Reading a nanobody interface on a ketosteroid isomerase homolog

The target is a ketosteroid isomerase homolog from Pseudomonadota, possibly one domain of it: MNIEIIHLTSQWDKSVANCDSGSLAKDYIENVEVFDIGTQLVGCEKYKALWNSCFPYFGKSPKVSRRKVKLYAGNDLAFMHFYSKVSGSKIANPDEQPWCRTTVCFQKLSGEWFVVHEHVSMPIDFEKGVPALIMGEP

The starting binder is a 115-residue nanobody: EVQLVESGGGLVQAGESLRLSCAASGSIPHILYMGWYRQPPGKQREGVAAISNDDRTYYAESVKGRFAISKANAKNTVYLQMNSLRPEDTAVYYCKVLVMYFLYWGQGTQVTVSS

Backbone model:
């Protein structure tokens, strides 16, 4: 279990809870590529802007929940994947909210770990053309 | 805060039509899809129709050809036109919206179809 990546992830969760996009992106490379559910983006400034657009909808002290976390780490490359959900005081019926599937890719640069890629998805129902929502416990 | 208000339900006879409306409060960015679900008496909630941000539509088999979903983006409103209603369409109808990563739904509106 890579202690450095666990610590980075914990700090990320605290940044979400504080609704602080600057702190949230502190361990992301400047030209990070993010594939998100509804868009894709390149760069920390766009990543921060995406989160700033989300924070008003979470309410106070949003919390990140993860399930089935798997971490694969070598000396200078790592990736982690899990199911994830954000809760908050403005999010109704938290047990009835869907899970996302998330993969985070890390690279160790000059002795420090950085996020180089993040992918967040929901499955698609191909017949219906809408998300095939992951409900309950994944 | 996102709030959904459904309207247009009521009591009708078989073969008649109803039009449901669901208005979402305020300016709501990042809507991925809007849809209608229903809960028949004593049964689980089931999907009825959905419309994506790019106007793709889905219909449950039981309502294809009878129901039509549409939206008015300027009003953040989704509509369900229900034609040729049958007693088995009796249910509480819920509007659901996927905003970014979260589902929102309203309190529901009752539709009752008598024979």
């Amino acid at each position: 279990m890579n202690i450095e990546i666990i610590h980075l992830t914990s700090q990320w969760d605290k940044s979400v809870a504080n609704c602080d996009s600057g702190s949230l992106a502190k361990d992301y490379i400047e030209n990070v590529e993010v594939f998100d559910i509804g868009t894709q983006l390149v760069g920390c400034e766009k990543y921060k802007a995406l989160w700033n657009s989300c924070f008003p909808y979470f309410g106070k002290s949003p919390k990140v929940s993860r399930r089935k976390v798997k971490l694969y780490a070598g000396n200078d490359l790592a990736f982690m994947h899990f199911y994830s959900k954000v809760s908050g005081s403005k999010i109704a019926n938290p047990d009835e909210q869907p899970w996302c599937r998330t993969t985070v890719c890390f690279q160790k640069l000059s002795g420090e770990w950085f996020v180089v890629h993040e992918h967040v998805s929901m499955p698609i129902d191909f017949e219906k053309g809408v998300p095939a929502l992951i409900m309950g416990e994944p | 805060e996102v709030q959904l208000v459904e309207s247009g339900g009521g009591l009708v006879q078989a073969g008649e039509s109803l039009r449901l409306s669901c208005a979402a409060s305020g300016s709501i960015p990042h809507i991925l899809y809007m849809g209608w679900y229903r809960q028949p008496p004593g049964k689980q909630r089931e999907g009825v129709a959905a419309i994506s941000n790019d106007d793709r539509t889905y219909y449950a088999e039981s309502v294809k050809g009878r129901f039509a979903i549409s939206k008015a983006n300027a009003k953040n409103t989704v509509y369900l036109q229900m034609n040729s209603l049958r007693p088995e369409d009796t249910a509480v109808y819920y509007c659901k919206v996927l905003v970014m990563y979260f589902l929102y739904w309203g309190q529901g509106t009752q539709v009752t179809v008598s024979s």

All structures and binding changes here are computed predictions, not laboratory measurements. Numbering is sequential along each chain, with no antibody scheme.

The nanobody sits mainly on its CDR3 loop. There, Tyr101 hydrogen-bonds to the target's Asp36, Phe102 lies against Phe58 and its neighbours, and Leu103 makes a backbone hydrogen bond to Gln97. Pro29 of CDR1 rests on the target's helical Tyr57, while Tyr58 of CDR2 reaches its Lys128. This design is the first running best. Substitutions always refer to the binder.

1. Changing Pro29 to Asn, Leu32 to Phe and Phe102 to Arg gives a mutant that scores below the start. The original side chains cover the target's Tyr57, Ile37 and a largely hydrophobic patch around Phe58, respectively. The mutant cannot be placed reliably, so its contacts are unknown. A charged arginine may suit that patch poorly, but any of the substitutions could be responsible.

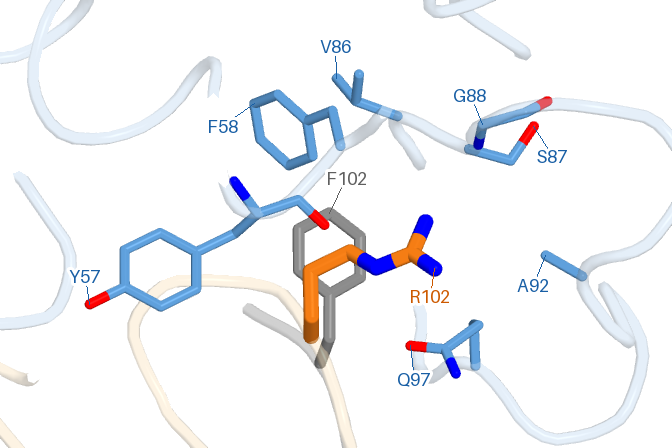
Phe102 to Arg near the target's Tyr57, Phe58 and Val86, with the old side chain gray, the new one orange and target residues blue. The close-ups each come from a single predicted structure, whose polar contacts are dashed; a bond that most other predictions lack is treated as absent in the text.

2. With Tyr33 to Ile, Tyr58 to Glu and Leu98 to Phe, the predicted effect is negative. In the running best, Tyr33 and Leu98 both lean on the target's Pro131, and Tyr58 lies against its Lys128. Glutamate could in principle pair with that lysine, but no trustworthy arrangement emerges to show it doing so.

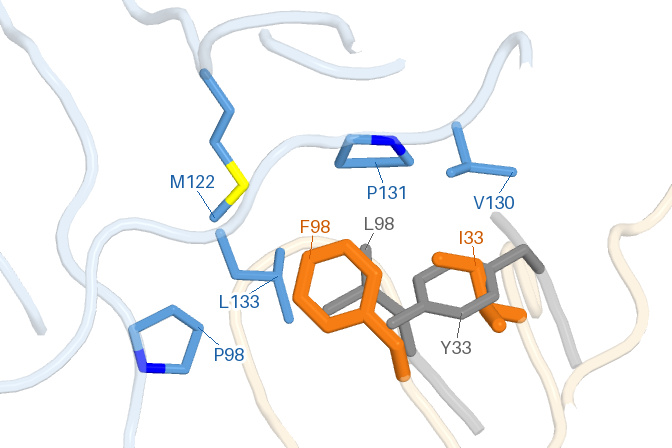
Leu98 to Phe and Tyr33 to Ile beside the target's Val130, Pro131 and Leu133.

3. The mutant carrying Ser27 to Arg and Leu103 to Asp underperforms in silico. Ser27 only grazes the target's Tyr57, whereas Leu103 nestles against its Pro98 and Leu133. The mutant's position is uncertain, though a carboxylate would plausibly be costly on such a nonpolar surface.

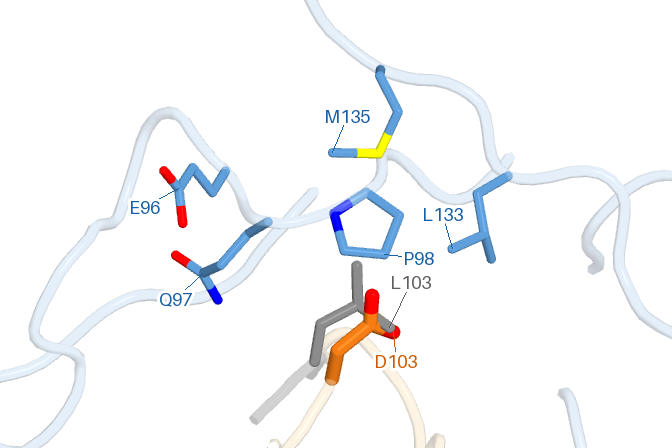
Leu103 to Asp near the target's Gln97, Pro98 and Leu133.

4. Arg56 to Leu, together with Phe102 to Tyr, is predicted to be harmful. Arg56 in CDR2 hardly reaches the target's Gly129, while Phe102 contacts Phe58, Val86, Ile91 and Gln97. Tyrosine adds just a hydroxyl, which may lack room or a partner there, but the model offers no dependable geometry to check.

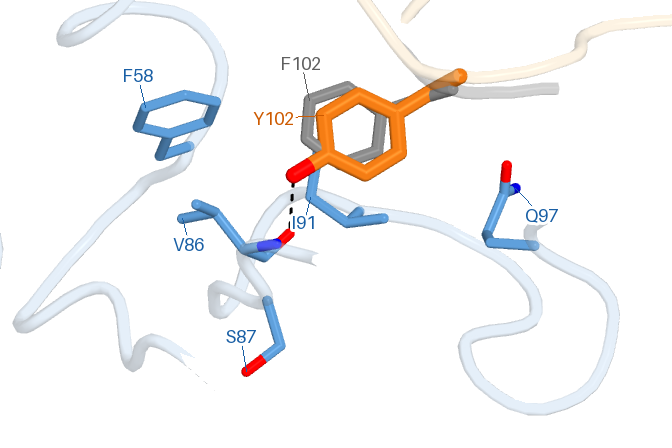
Phe102 to Tyr among the target's Phe58, Val86, Ile91 and Gln97.

5. Combining Ile28 to Thr, Pro29 to Leu, Tyr58 to Trp and Tyr104 to Gln scores above the start, and all four are carried into a new running best. Thr28 and Leu29 only brush the target's helix, Trp58 keeps the contact with its Lys128, and Gln104 loses a faint one with Tyr57. Elsewhere, the binder's Ser27 gains a hydrogen bond to Tyr57 and Leu98 reaches Leu133, while Phe102 leaves Val86. Removing proline may let CDR1 settle differently, although no substitution can be credited alone.

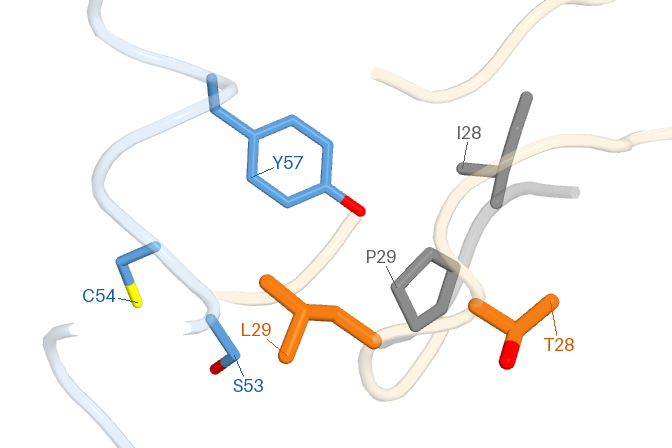
Pro29 to Leu and Ile28 to Thr beside the target's Ser53, Cys54 and Tyr57.

6. A mutant with Ala50 to Val, Val99 to Pro and Tyr101 to Arg is predicted to bind better and becomes the running best. Arg101 replaces tyrosine's hydrogen bond to the target's Asp36 with a salt bridge, still lying against Ile37 and Cys100. Pro99 stays on Tyr57, perhaps stiffening CDR3, and Val50 just reaches Val130. The binder's Trp58 picks up Glu127, Phe102 trades Ile91 for Cys54, and Ser27 loses some contact with Tyr57. The charge pair is an appealing explanation, but it is not tested alone.

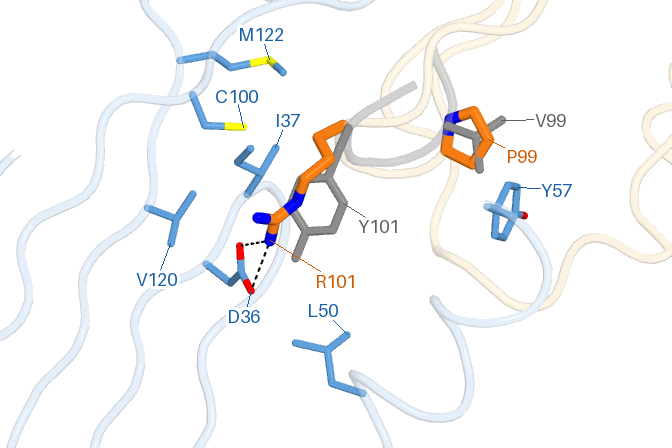
Tyr101 to Arg and Val99 to Pro near the target's Asp36, Ile37, Tyr57 and Cys100.

7. Leu29 to Ile, Leu98 to Ile and Phe102 to Leu together score far below the running best. By now Leu29 is seated on the target's Ser53, Cys54 and Tyr57, Leu98 meets Pro131, and Phe102 covers Cys54, Tyr57 and Phe58. The mutant finds no convincing fit. Every replacement is hydrophobic, which suggests that shape matters as well as greasiness.

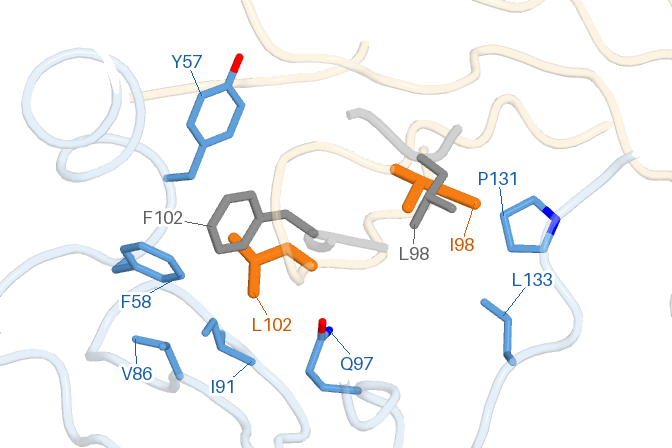
Phe102 to Leu and Leu98 to Ile with the target's Tyr57, Phe58, Pro131 and Leu133.

8. The predicted effect of Leu29 to Lys, Leu32 to Met and Arg101 to Lys is strongly negative. These replace side chains that contact the target's helix, its Ile37 and Pro131, and its Asp36, respectively, and the new complex is too uncertain to inspect. Lysine at 101 keeps the charge but lacks arginine's flat, branched hydrogen-bonding group. Lysine at 29, on an uncharged surface, is equally suspect.

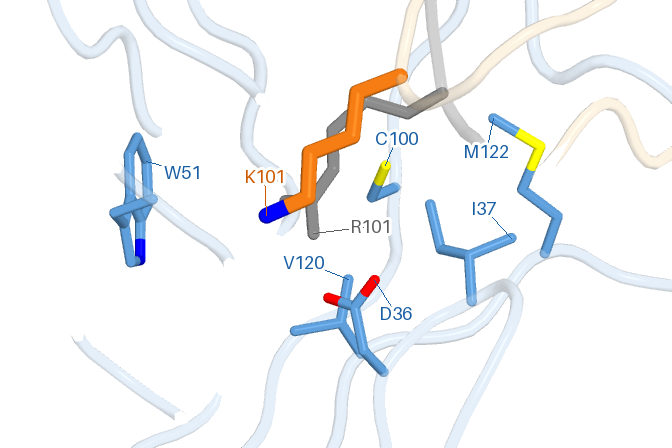
Arg101 to Lys near the target's Asp36, Ile37 and Cys100.

9. Pairing Leu29 to Gln with Leu103 to Gln underperforms by a wide margin in silico. Gln29 makes a backbone hydrogen bond to the target's Tyr57 but gives up leucine's packing on the helix. Gln103 retains Gln97 and Leu133, and hydrogen-bonds to the backbone of Glu96, yet loses Pro98. The binder's Ser27 also drops its bond to Tyr57, and Met100 replaces Phe102 on Cys54. The new polar contacts apparently fail to repay the lost packing.

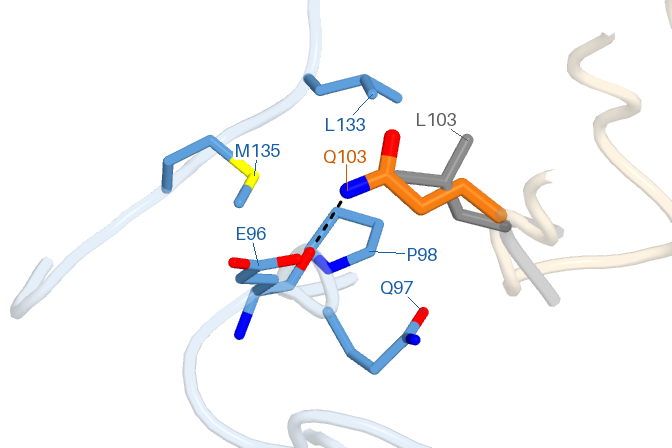
Leu103 to Gln beside the target's Glu96, Gln97, Pro98 and Leu133.

10. With Met100 to Ala and Arg101 back to Tyr, the mutant is predicted to bind much worse. Both original side chains lie on the target's Ile37, and Arg101 supplies the salt bridge to Asp36. No reliable placement results. Tyrosine is accommodated in the starting design, so the loss may also reflect the shortened residue 100 or the altered surroundings.

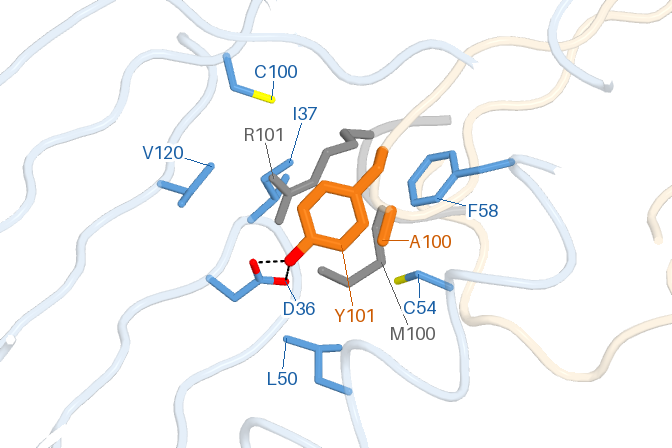
Arg101 to Tyr and Met100 to Ala near the target's Asp36, Ile37 and Leu50.

11. Arg56 to Asn with Leu98 to Met is predicted to be very harmful. Asn56 loses arginine's light touch on the target's Phe126 and Gly129, and the binder's Ser27 loses its hydrogen bond to Tyr57. Met98, however, keeps Pro131 and extends to Met122 and Leu133. These contacts do not readily explain so large a drop.

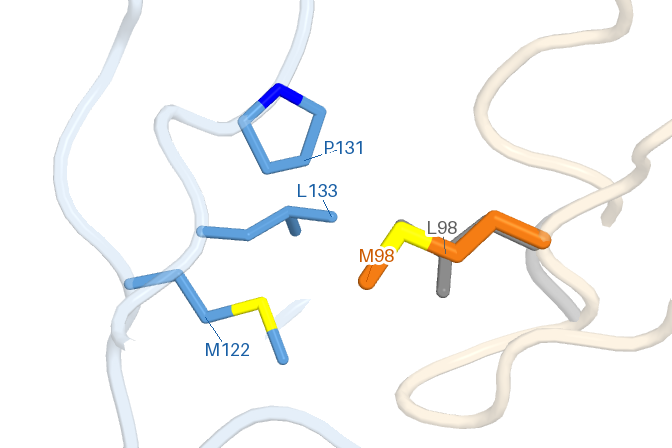
Leu98 to Met against the target's Met122, Pro131 and Leu133.

12. Substituting Val50 to Asp and Lys96 to Arg scores below the running best. Asp50 exchanges a marginal contact with the target's Val130 for a salt bridge to Lys128, while Arg96, like the lysine, only skims Leu133. Meanwhile the binder's Tyr33 comes off Pro131. Shedding water from the new charge pair may cost more than the bridge returns.

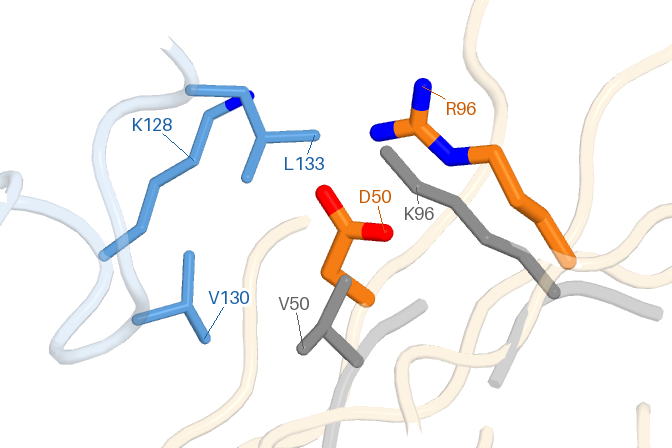
Val50 to Asp and Lys96 to Arg near the target's Lys128, Val130 and Leu133.

13. For Leu32 to Ile, Arg56 to Ser and Trp58 to Asp, the predicted effect is sharply negative. In the running best, Leu32 spans the target's Ile37 and Pro131, Arg56 is peripheral, and Trp58 lies along Glu127 and Lys128. The mutant's docking is unresolved. As in mutant 2, an acid replaces an aromatic at 58, hinting that a broad ring serves this loop better.

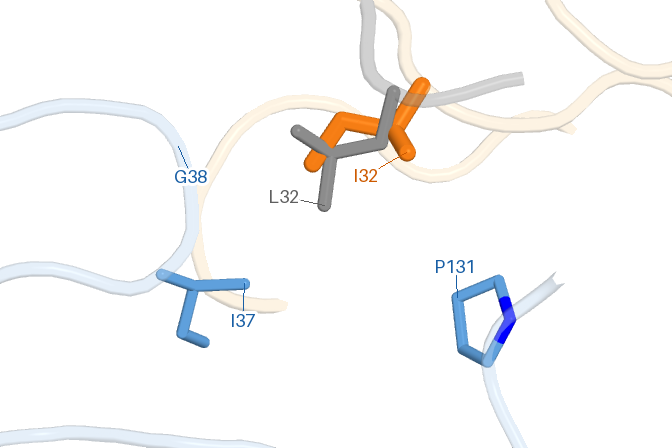
Leu32 to Ile beside the target's Ile37, Gly38 and Pro131.

14. The mutant with Tyr33 to Met and Ile51 to Phe outperforms the running best in silico and takes its place. Met33 keeps tyrosine's contact with the target's Val130 but releases Pro131. Phe51 just reaches Val130, where isoleucine has no consistent contact, and the binder's Leu103 gains Met135. A subtle reseating against this hydrophobic loop may be responsible. Since Pro131 is also released in mutant 12, that contact alone seems not to decide either result.

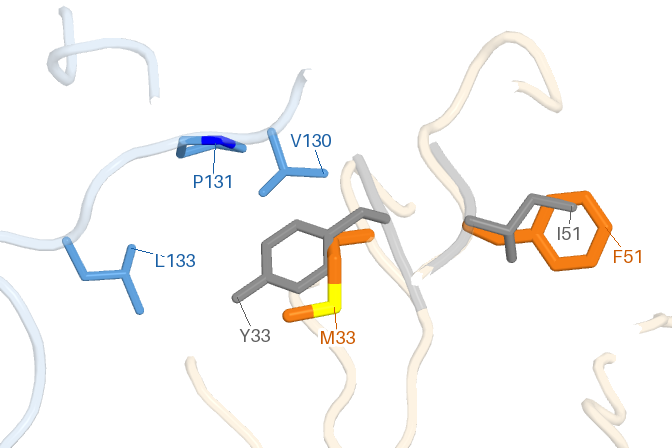
Tyr33 to Met and Ile51 to Phe near the target's Val130, Pro131 and Leu133.

15. Leu29 to Ile plus Phe102 to Met is predicted to bind worse. Ile29 still meets the target's Ser53, Cys54 and Tyr57, and Met102 still meets Cys54, Tyr57 and Phe58. Unchanged partners leave the result unexplained, though a flexible methionine may fit the target's rings less snugly than phenylalanine does.

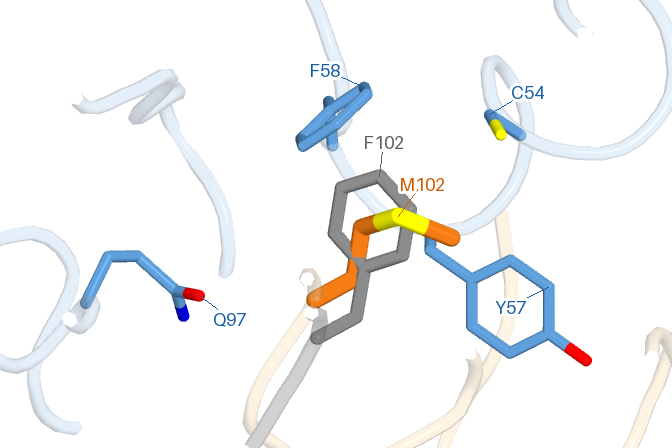
Phe102 to Met beside the target's Cys54, Tyr57 and Phe58.

16. Together, Thr28 to Gln, Leu32 to Phe, Met33 to Leu and Leu103 to Met score far below the running best. Thr28 makes a backbone hydrogen bond to the target's Tyr57, Leu32 and Met33 cover Pro131 and Val130, and Leu103 fits against Pro98, Leu133 and Met135. With so many sites disturbed and no credible model of the complex, the cause cannot be localized.

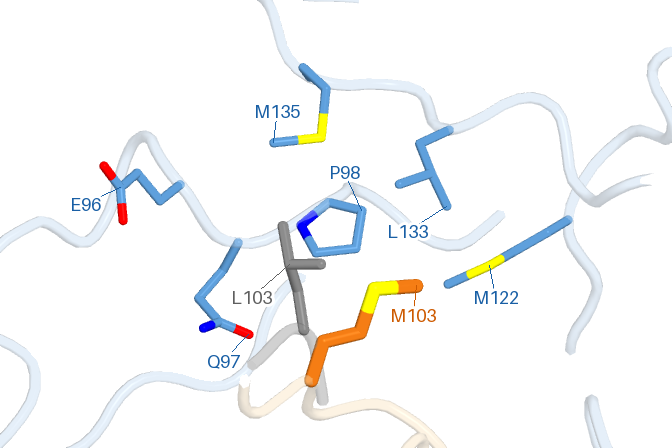
Leu103 to Met among the target's Pro98, Leu133 and Met135.

17. Ser27 to Ile, Thr28 to His and Leu29 to Tyr yield a mutant that underperforms heavily in silico. Ile27 loses serine's hydrogen bond to the target's Tyr57. His28 keeps its backbone bond there, and Tyr29 adds one while retaining leucine's partners. In CDR3, however, Pro99 comes off Tyr57 and Phe102 off Cys54, suggesting that a bulkier CDR1 displaces its neighbouring loop.

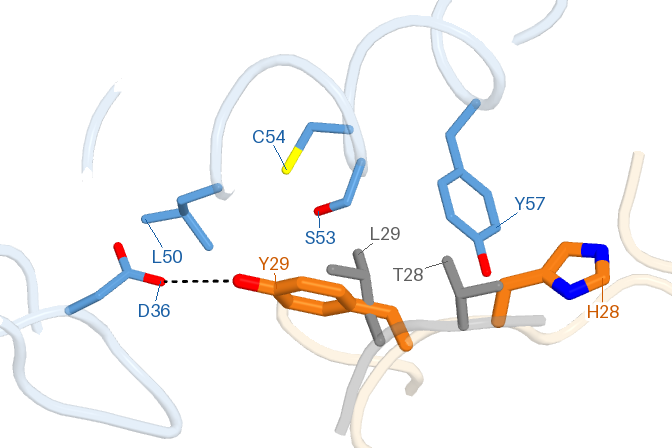
Leu29 to Tyr and Thr28 to His along the target's Ser53, Cys54 and Tyr57.

The best design overall is mutant 14, which also carries the substitutions of mutants 5 and 6. It scores far above the start, and its predicted interface is moderately confident.

Its sequence is: EVQLVESGGGLVQAGESLRLSCAASGSTLHILMMGWYRQPPGKQREGVAVFSNDDRTWYAESVKGRFAISKANAKNTVYLQMNSLRPEDTAVYYCKVLPMRFLQWGQGTQVTVSS

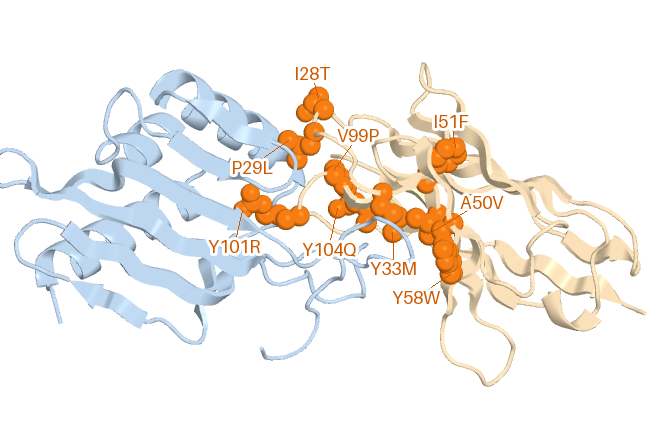
The whole final complex, with the target pale blue, the binder pale orange and side chains that differ from the start as orange spheres.

Because substitutions always come in groups, the preferences at individual positions are inferences. The predictions favor a CDR3 with Arg101 paired to the target's Asp36, Met100 on its Ile37 and Leu50, and Phe102 against its Cys54, Tyr57 and Phe58. The target's Tyr57 is a hub, taking hydrogen bonds from the binder's small, polar Ser27 and the backbone of Thr28, and packing from Leu29 and Pro99.

Along the target's loop from Glu127 to Met135, the predictions favor mostly nonpolar side chains: a broad tryptophan at binder position 58, methionine at 33, and leucines at 32, 98 and 103, the last also making a backbone hydrogen bond to the target's Gln97.

They disfavor acids at binder positions 50, 58 and 103, polar replacements for Leu29, and a bulkier stretch from 27 to 29. Even conservative swaps of Leu32, Leu98 or Phe102 appear only in lower-scoring mutants, and an added hydrogen bond or salt bridge is no assurance of better predicted binding when existing packing is lost.